The starting design was a 64-residue minibinder with two helices, set against the β-strands of a single-stranded DNA-binding protein from Candidatus Cloacimonadota. All structures and binding outcomes described here were calculated, and none was measured.

Target sequence: MSEIRLPSINRVLITGRLTADPNLNFTPDGVPVLNFRIASDRGYKDREGNWQKTVAFVSVSIWREQAERLAEVLHKGSAVFVEGRLQSRSWEIEGQKRNIVEISAWRIQNLQKVTVEVKEEAKEQEEISEAETQPPDDDLPF

Starting binder: SEELEAAKEALWEYYDEAMDAAIPKTVALYVAMGATPDEVEEGVWKMLNAYYVEYYGEMDKLLQ

This is the structural model for those sequences.
């Protein structure tokens, strides 16, 4: 019998909001490291048609230039997009299992800036459209 | 290079194993101090973050 060989694939794409302000640290040689945790939730309808929510809590780390840059702008409640590698760890206390998930990220995007930029572009486009179309005066045919 | 990629993987494996080994010790310490399950989890995060800071420092040296 031949064995199936699994591809070595570990890539996570997730969005969520920071549960607290992030922690910026530096290695002894001055390399910045940013750590924070996100809550990623998803709405779904249950069997009775009622909206419900499930939440995943995920720890995130990122290093070098992005760490320092993001530390200046991210806060508790900040919405982010995260791309990286997934890891999990677990333990037990009195027979109860606890599991945590962490991501070593190579790309993080602050979604609050994207939302603001989209709003400003839409506003500018509306203003240009209004200026290009003359408002009808009181004499318009309909 | 293959040698560099193998060294990067070995460095990660070392820290991954160290973090796993530190978890039961960290949990036992916090439980002995009377920590709630949530406080134990926060203690585990603090320990893991410290290991990640060290790992990234060693990785940066490797890539120089």
């Amino acid at each position: 019998m031949s064995e199936i060989r699994l591809p070595s694939i570990n890539r996570v794409l997730i969005t969520g909001r920071l549960t607290a302000d992030p922690n910026l640290n530096f290695t002894p040689d001055g390399v910045p490291v940013l750590n924070f945790r996100i809550a990623s939730d998803r709405g779904y309808k249950d069997r009775e048609g009622n909206w419900q929510k499930t939440v995943a809590f995920v720890s995130v780390s990122i290093w070098r230039e992005q760490a320092e840059r993001l530390a200046e702008v991210l806060h508790k409640g900040s919405a982010v997009f995260v791309e990286g590698r997934l890891q999990s760890r677990s333990w037990e206390i009195e027979g109860q299992k606890r599991n945590i998930v962490e991501i070593s990220a190579w790309r993080i995007q602050n979604l609050q800036k994207v939302t603001v930029e989209v709003k400003e572009e839409a506003k500018e486009q509306e203003e240009i459209s209004e200026a290009e179309t003359q408002p009808p005066d009181d004499d318009l045919p309909f | 290079s293959e040698e560099l990629e193998a060294a990067k993987e070995a460095l990660w494996e070392y820290y991954d194993e160290a973090m796993d080994a530190a978890i039961p010790k960290t949990v036992a310490l916090y439980v002995a101090m009377g920590a709630t399950p949530d406080e134990v989890e926060e203690g585990v995060w603090k320990m893991l973050n410290a290991y990640y800071v060290e790992y990234y420092g060693e990785m940066d040296k490797l890539l120089q």

The first helix lay along the target's Gln87, Arg89, Trp91 and Ile93. The second crossed the sheet, from the target's Arg98 at one end to its Trp63 and Arg64 at the other. Acidic binder residues paired with target arginines, while aromatic and aliphatic side chains covered the surface between them.

A script introduced binder mutations three at a time into the parent sequence, meaning the best design up to that point, and each variant was compared with that parent.

## Variant 1: E42L, Y52F, G57E

The binder's Glu42 formed a salt bridge with target Arg37, Tyr52 hydrogen-bonded to target Glu102, and Gly57 grazed target Thr27. The variant underperformed badly in silico and could not be placed reliably on the target. Leucine has no charge and phenylalanine no hydroxyl, so lost polar pairing is a plausible cause.

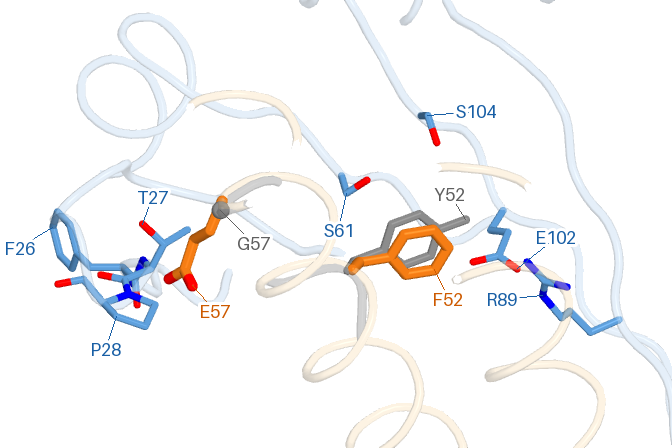
Y52F and G57E overlaid on the parent's pose near target Thr27 and Glu102, with old side chains gray, new ones orange and target residues blue. In every panel, a dashed line is a polar contact in that particular model; the description keeps to bonds found in a majority of the models.

## Variant 2: V31E, W45F, V53I

In the binder, Val31 touched target Ile93, Trp45 lay across target Arg37, Ser59, Ile100 and Glu102, and Val53 met target Thr27 and Val33. The calculation strongly favored this variant, which became the parent sequence.

Glu31 stayed against target Ile93, Phe45 kept only target Arg37 and Ser59, and Ile53 additionally reached target Asn25. Elsewhere, the binder's Asp16 gained a backbone hydrogen bond with target Arg89, and its Lys8 met target Phe142. Target Ile93 exchanged contact with the binder's Val27 for contact with its Pro37. A smaller ring and a longer branched side chain may have seated the helix better, though no mutation can be credited separately.

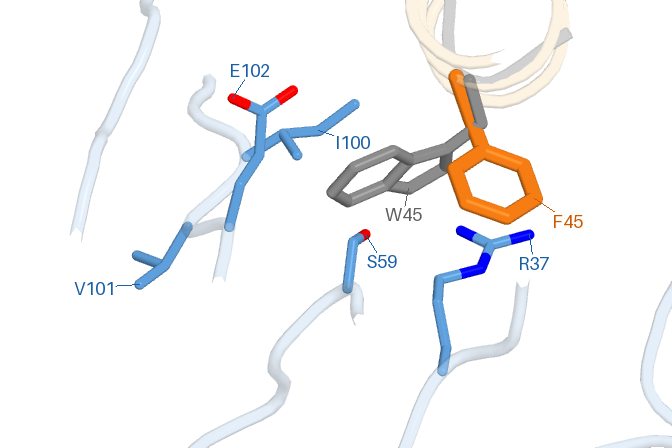
W45F beside target Arg37, Ser59, Ile100 and Glu102.

## Variant 3: L4Y, E41F, Y56K

The binder's Leu4 brushed target Asp138, and Glu41 paired with target Arg98 while touching Trp91 and Ile100. Its Tyr56 hydrogen-bonded to target Ser61 amid Val33, Trp63 and Pro141. By the score, the variant was far inferior, with no dependable binding position. Giving up both a salt bridge and a well-surrounded ring probably mattered more than the peripheral change.

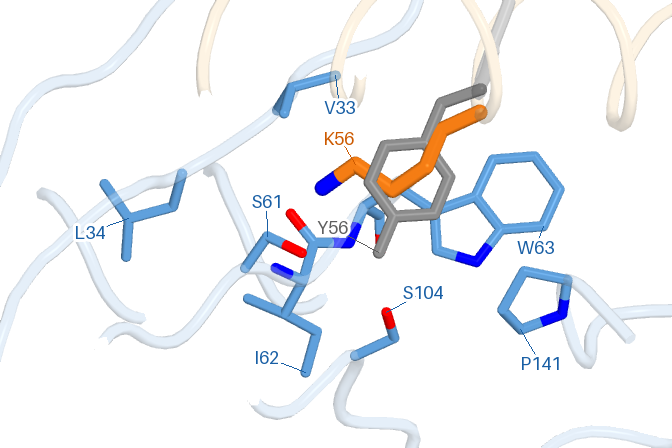
Y56K overlaid on the parent's pose among target Val33, Ser61 and Trp63.

## Variant 4: G43A, V44I, Y51L

Of these binder residues, only Val44 consistently touched the target, at Trp91 and Ile100. This variant outperformed the parent in silico, and all three mutations were carried forward.

Ile44 contacted only target Trp91, while Ala43 and Leu51 stayed off the interface. The binder's Asn49 gained a hydrogen bond to target Asn35, but its Lys8 and Tyr55 lost contact with target Phe142 and Pro141, respectively. These contacts do not clearly explain the gain. Alanine and leucine both suit helices, so a steadier binder is one possibility.

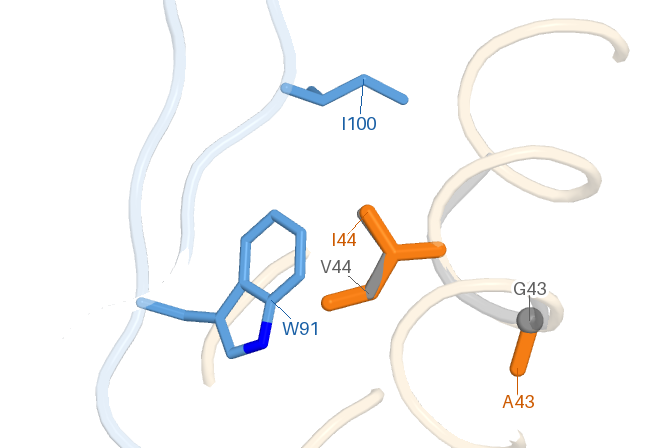
V44I and G43A, shown with target Trp91 and Ile100.

## Variant 5: D38L, I53V, L63R

The binder's Asp38 paired with target Arg98, Ile53 covered target Asn25, Thr27 and Val33, and Leu63 rested against target Trp63. The calculation heavily disfavored the variant.

Leu38 and Arg63 made no lasting target contact, and Val53 touched only target Thr27 and Val31. The binder's Glu41 also lost its bridge to target Arg98, and its Asp60 left target Trp63. The second helix seems to have loosened at both ends.

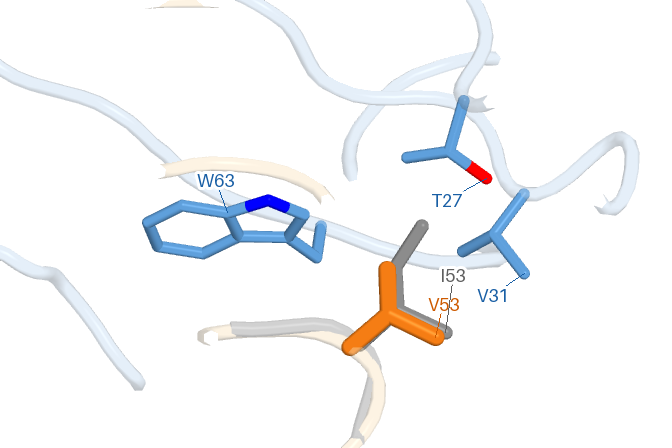
I53V near target Thr27, Val31 and Trp63, with the parent overlaid on the variant's pose.

## Variant 6: E42D, L48A, Y56R

The binder's Glu42 bridged to target Arg37, Leu48 touched target Arg89 and Ile100, and Tyr56 sat among target Val33, Ser61 and Trp63. The result was far inferior by the score, and its placement was uncertain. Aspartate has less reach, alanine less bulk and arginine no aromatic ring, so each could have weakened the fit.

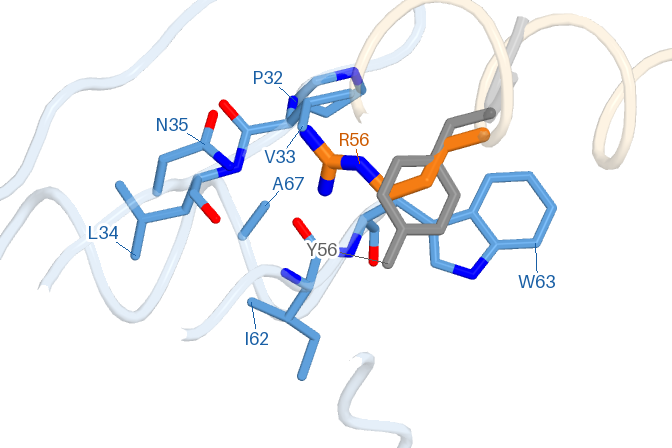
Y56R overlaid on the parent's pose near target Val33 and Trp63.

## Variant 7: D16Y, I53L, G57V

The binder's Asp16 held target Arg89 through a salt bridge and a backbone hydrogen bond. Its Ile53 and, marginally, Gly57 contacted target Thr27. In silico, the variant underperformed by a wide margin and found no convincing pose. Tyrosine cannot replace the charge, and leucine's different branching or valine's added bulk may have fitted poorly.

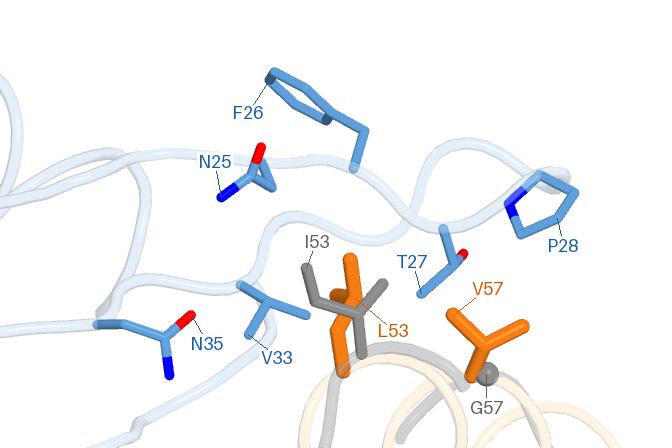
I53L and G57V overlaid on the parent's pose by target Asn25, Thr27 and Val33.

## Variant 8: E41Y, E42L, N49A

The binder's Glu41, Glu42 and Asn49 made polar links to target Arg98, Arg37 and Asn35, respectively. This combination was strongly disfavored by the calculation, leaving the binding mode unresolved. The replacements could reproduce neither the salt bridges nor the amide's hydrogen bond, which likely explains the drop.

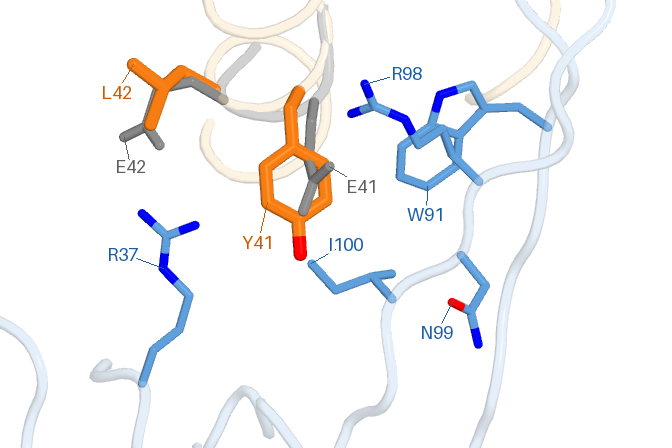
E41Y and E42L overlaid on the parent's pose near target Arg37, Trp91 and Arg98.

## Variant 9: E42D, I53F, K61M

The binder's Glu42 paired with target Arg37, Ile53 lay over target Asn25, Thr27 and Val33, and Lys61 only skimmed target Asp29. The variant greatly underperformed in silico, with no trustworthy arrangement of the two chains. The shorter acid may have fallen short of the arginine, or phenylalanine may have crowded a site that suited isoleucine.

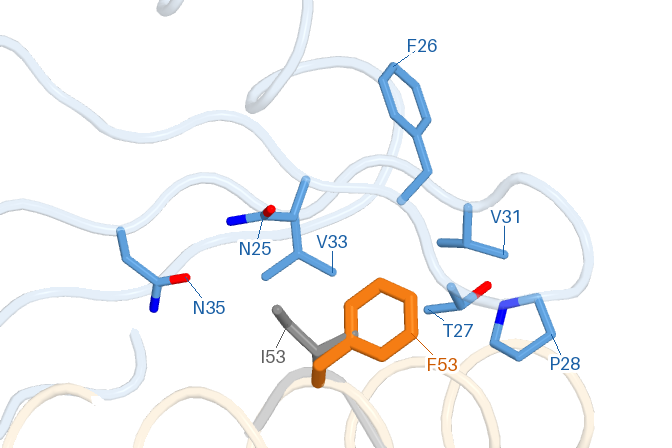
I53F overlaid on the parent's pose against target Asn25, Thr27 and Val33.

## Variant 10: D20E, D38K, E41W

The binder's Asp20 bridged to target Arg89, while its Asp38 and Glu41 shared target Arg98. The score marked this variant as much inferior, and no reliable complex emerged. D20E preserved the charge, so the likelier problem was target Arg98, which lost its acidic partners and gained a positively charged neighbor.

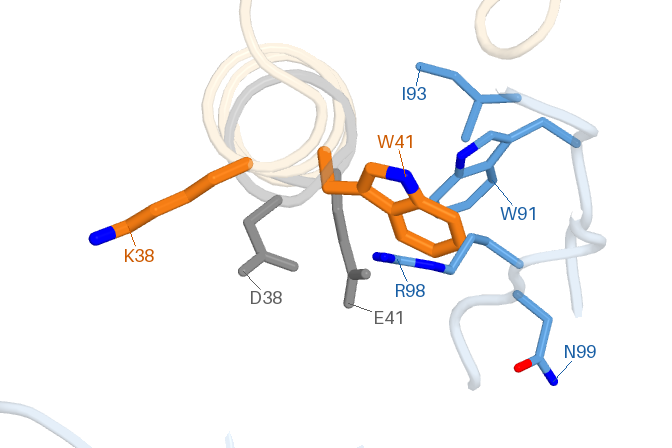
E41W and D38K overlaid on the parent's pose near target Trp91 and Arg98.

## Variant 11: E31G, I44F, L48Y

The binder's Glu31 touched target Ile93, Ile44 touched target Trp91, and Leu48 met target Arg89 and Ile100. The calculation disfavored these changes sharply and could not settle on a position. Aromatic rings on successive helical turns may have overfilled the interface, and glycine tends to weaken helices.

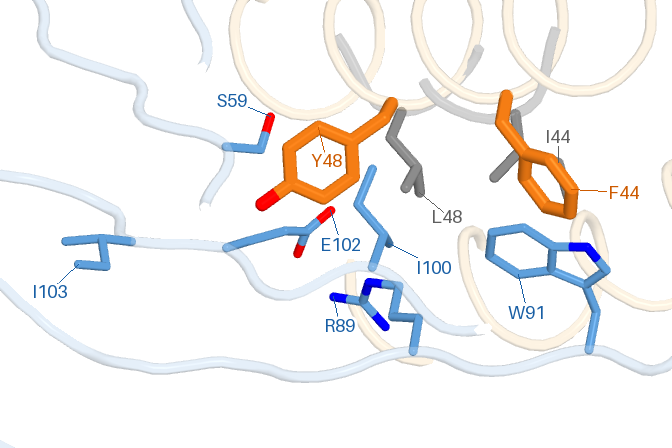
L48Y and I44F overlaid on the parent's pose near target Arg89, Trp91 and Ile100.

## Variant 12: W12E, M19E, E31M

Along the binder's first helix, Trp12, Met19 and Glu31 leaned against target Gln87, Arg89 and Ile93, respectively. The variant proved far inferior by the score and lacked a credible pose. Extra acid near an arginine might look attractive, but here it replaced nonpolar surface and may have repelled the binder's own Asp16 and Asp20.

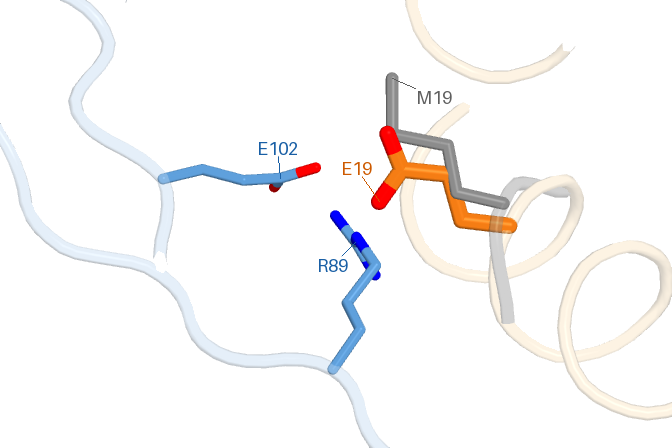
M19E overlaid on the parent's pose beside target Arg89 and Glu102.

## Variant 13: E31L, D38N, E41L

The binder's Glu31 contacted target Ile93, and its Asp38 and Glu41 both paired with target Arg98. This set underperformed severely in silico, and where it would sit remained unclear. Asparagine retains aspartate's shape without its charge, so together with E41L it presumably left that arginine uncompensated.

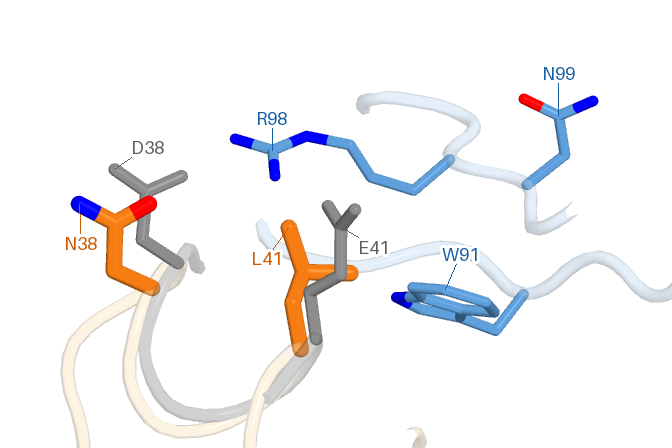
E41L and D38N overlaid on the parent's pose near target Trp91 and Arg98.

## Variant 14: I44V, F45W, I53T

The binder's Ile44 met target Trp91, Phe45 covered target Arg37, Ser59 and Ile100, and Ile53 spanned target Asn25, Thr27 and Val33. The variant was heavily disfavored by the calculation, without a well-defined pose. Val44 and Trp45 had both been accommodated in the starting design, which casts suspicion on the smaller, polar Thr53, although the reversions may have contributed.

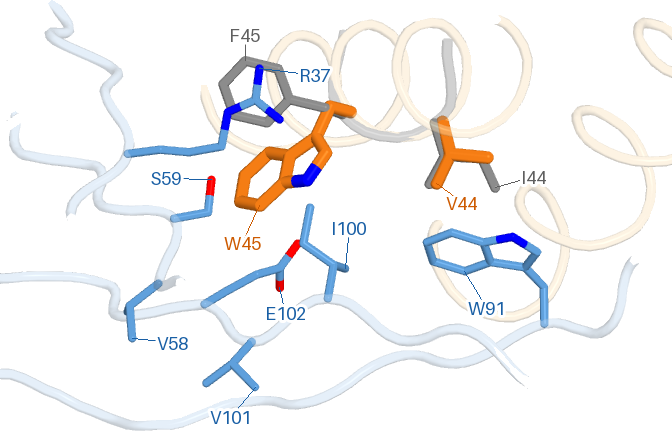
F45W and I44V overlaid on the parent's pose by target Arg37, Ser59, Trp91 and Ile100.

## Variant 15: D16F, E42Q, Y56N

The binder's Asp16 and Glu42 paired with target Arg89 and Arg37, and Tyr56 hydrogen-bonded to target Ser61. The score judged the variant vastly inferior, and its orientation was undetermined. Neutralizing the acids probably hurt, and asparagine is likely too small to cover target Val33 and Trp63 as tyrosine did.

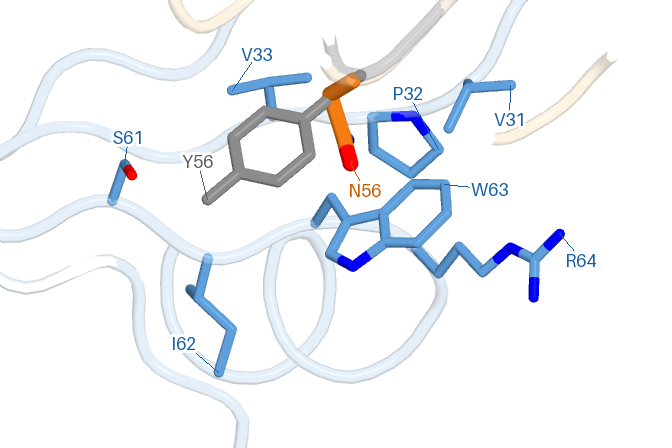
Y56N overlaid on the parent's pose near target Val33, Ser61 and Trp63.

## Variant 16: E42R, N49H, L63K

The binder's Glu42 bridged to target Arg37, Asn49 hydrogen-bonded to target Asn35, and Leu63 touched target Trp63. In silico, this variant fell far short of the parent and could not be positioned with confidence. Arginine facing arginine suggests repulsion, while histidine and lysine may have disturbed the other contacts.

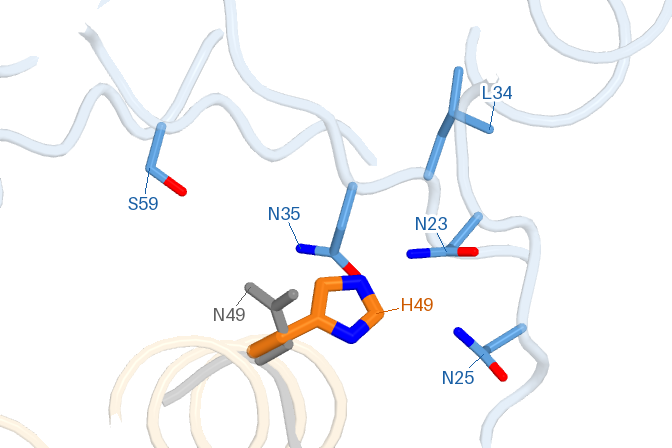
N49H overlaid on the parent's pose near target Asn25, Asn35 and Ser59.

## Variant 17: P37K, Y52H, D60P

The binder's Pro37 lay against target Ile93 and Glu94, and Tyr52 hydrogen-bonded to target Glu102. Its Asp60 paired with target Arg64 while touching Val31 and Trp63. The calculation strongly disfavored the variant and gave no dependable complex. Proline at 60 removes a charge and could break the helix, and histidine may lack tyrosine's reach.

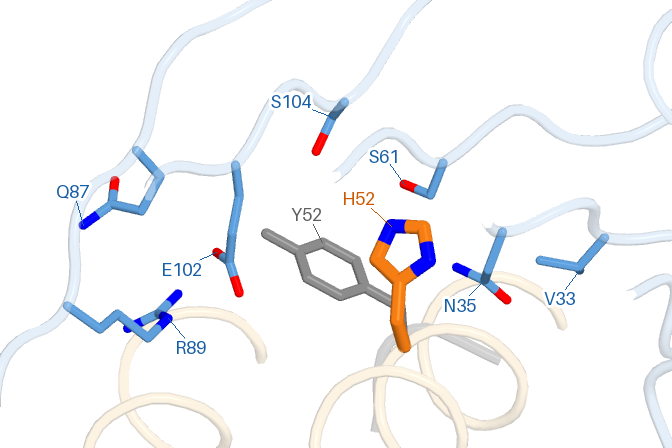
Y52H overlaid on the parent's pose near target Ser61, Arg89 and Glu102.

## Variant 18: E31P, P37Y, Y56F

The binder's Glu31 and Pro37 both touched target Ile93, and its Tyr56 hydrogen-bonded to target Ser61. The variant underperformed markedly in silico, with its placement in doubt. Phenylalanine lacks the hydroxyl, but adding proline to the first helix and removing it from the second could equally have distorted the binder.

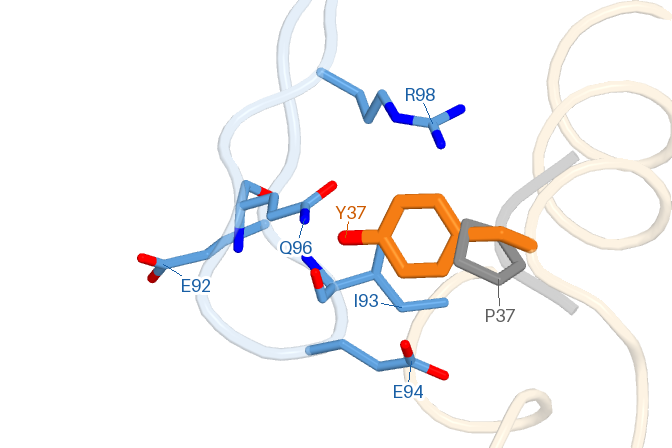
P37Y overlaid on the parent's pose near target Ile93, Glu94 and Arg98.

## The resulting design

The best design was variant 4, carrying V31E, G43A, V44I, W45F, Y51L and V53I. It was far superior to the start by the score, and its interface was predicted with confidence.

Final sequence: SEELEAAKEALWEYYDEAMDAAIPKTVALYEAMGATPDEVEEAIFKMLNALYIEYYGEMDKLLQ

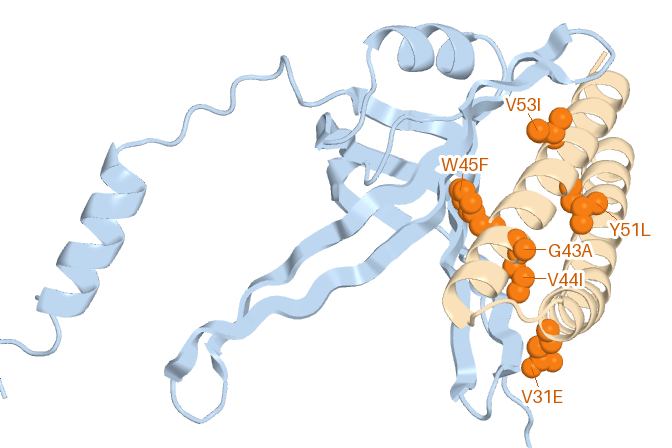
The final complex, with the target pale blue, the binder pale orange and side chains that differ from the start as orange spheres.

## What the target wants

Because mutations always came in groups, the preferences at individual positions are inferences. The predictions favor acidic binder residues facing the target's arginines: Asp16 and Asp20 at Arg89, Asp38 and Glu41 at Arg98, Glu42 at Arg37, and Asp60 at Arg64.

They also favor nonpolar side chains of well-matched size. These include the binder's Ile44 at target Trp91, Phe45 and Leu48 around target Ile100, Ile53 over target Thr27 and Val33, and Leu63 at target Trp63. The binder's Trp12 and Met19 add cover over target Gln87 and Arg89, as do its Glu31 and Pro37 at target Ile93. Hydrogen bonds from the binder's Asn49, Tyr52 and Tyr56 to target Asn35, Glu102 and Ser61 complete the modelled interface.

The calculations argue against neutralizing or reversing those acids, shortening Glu42, replacing either tyrosine, putting aromatic rings at binder positions 44, 48 or 53, and introducing proline within a helix. The predicted gains came from variants that preserved the acids and hydrogen-bonding side chains while adjusting the nonpolar residues around them.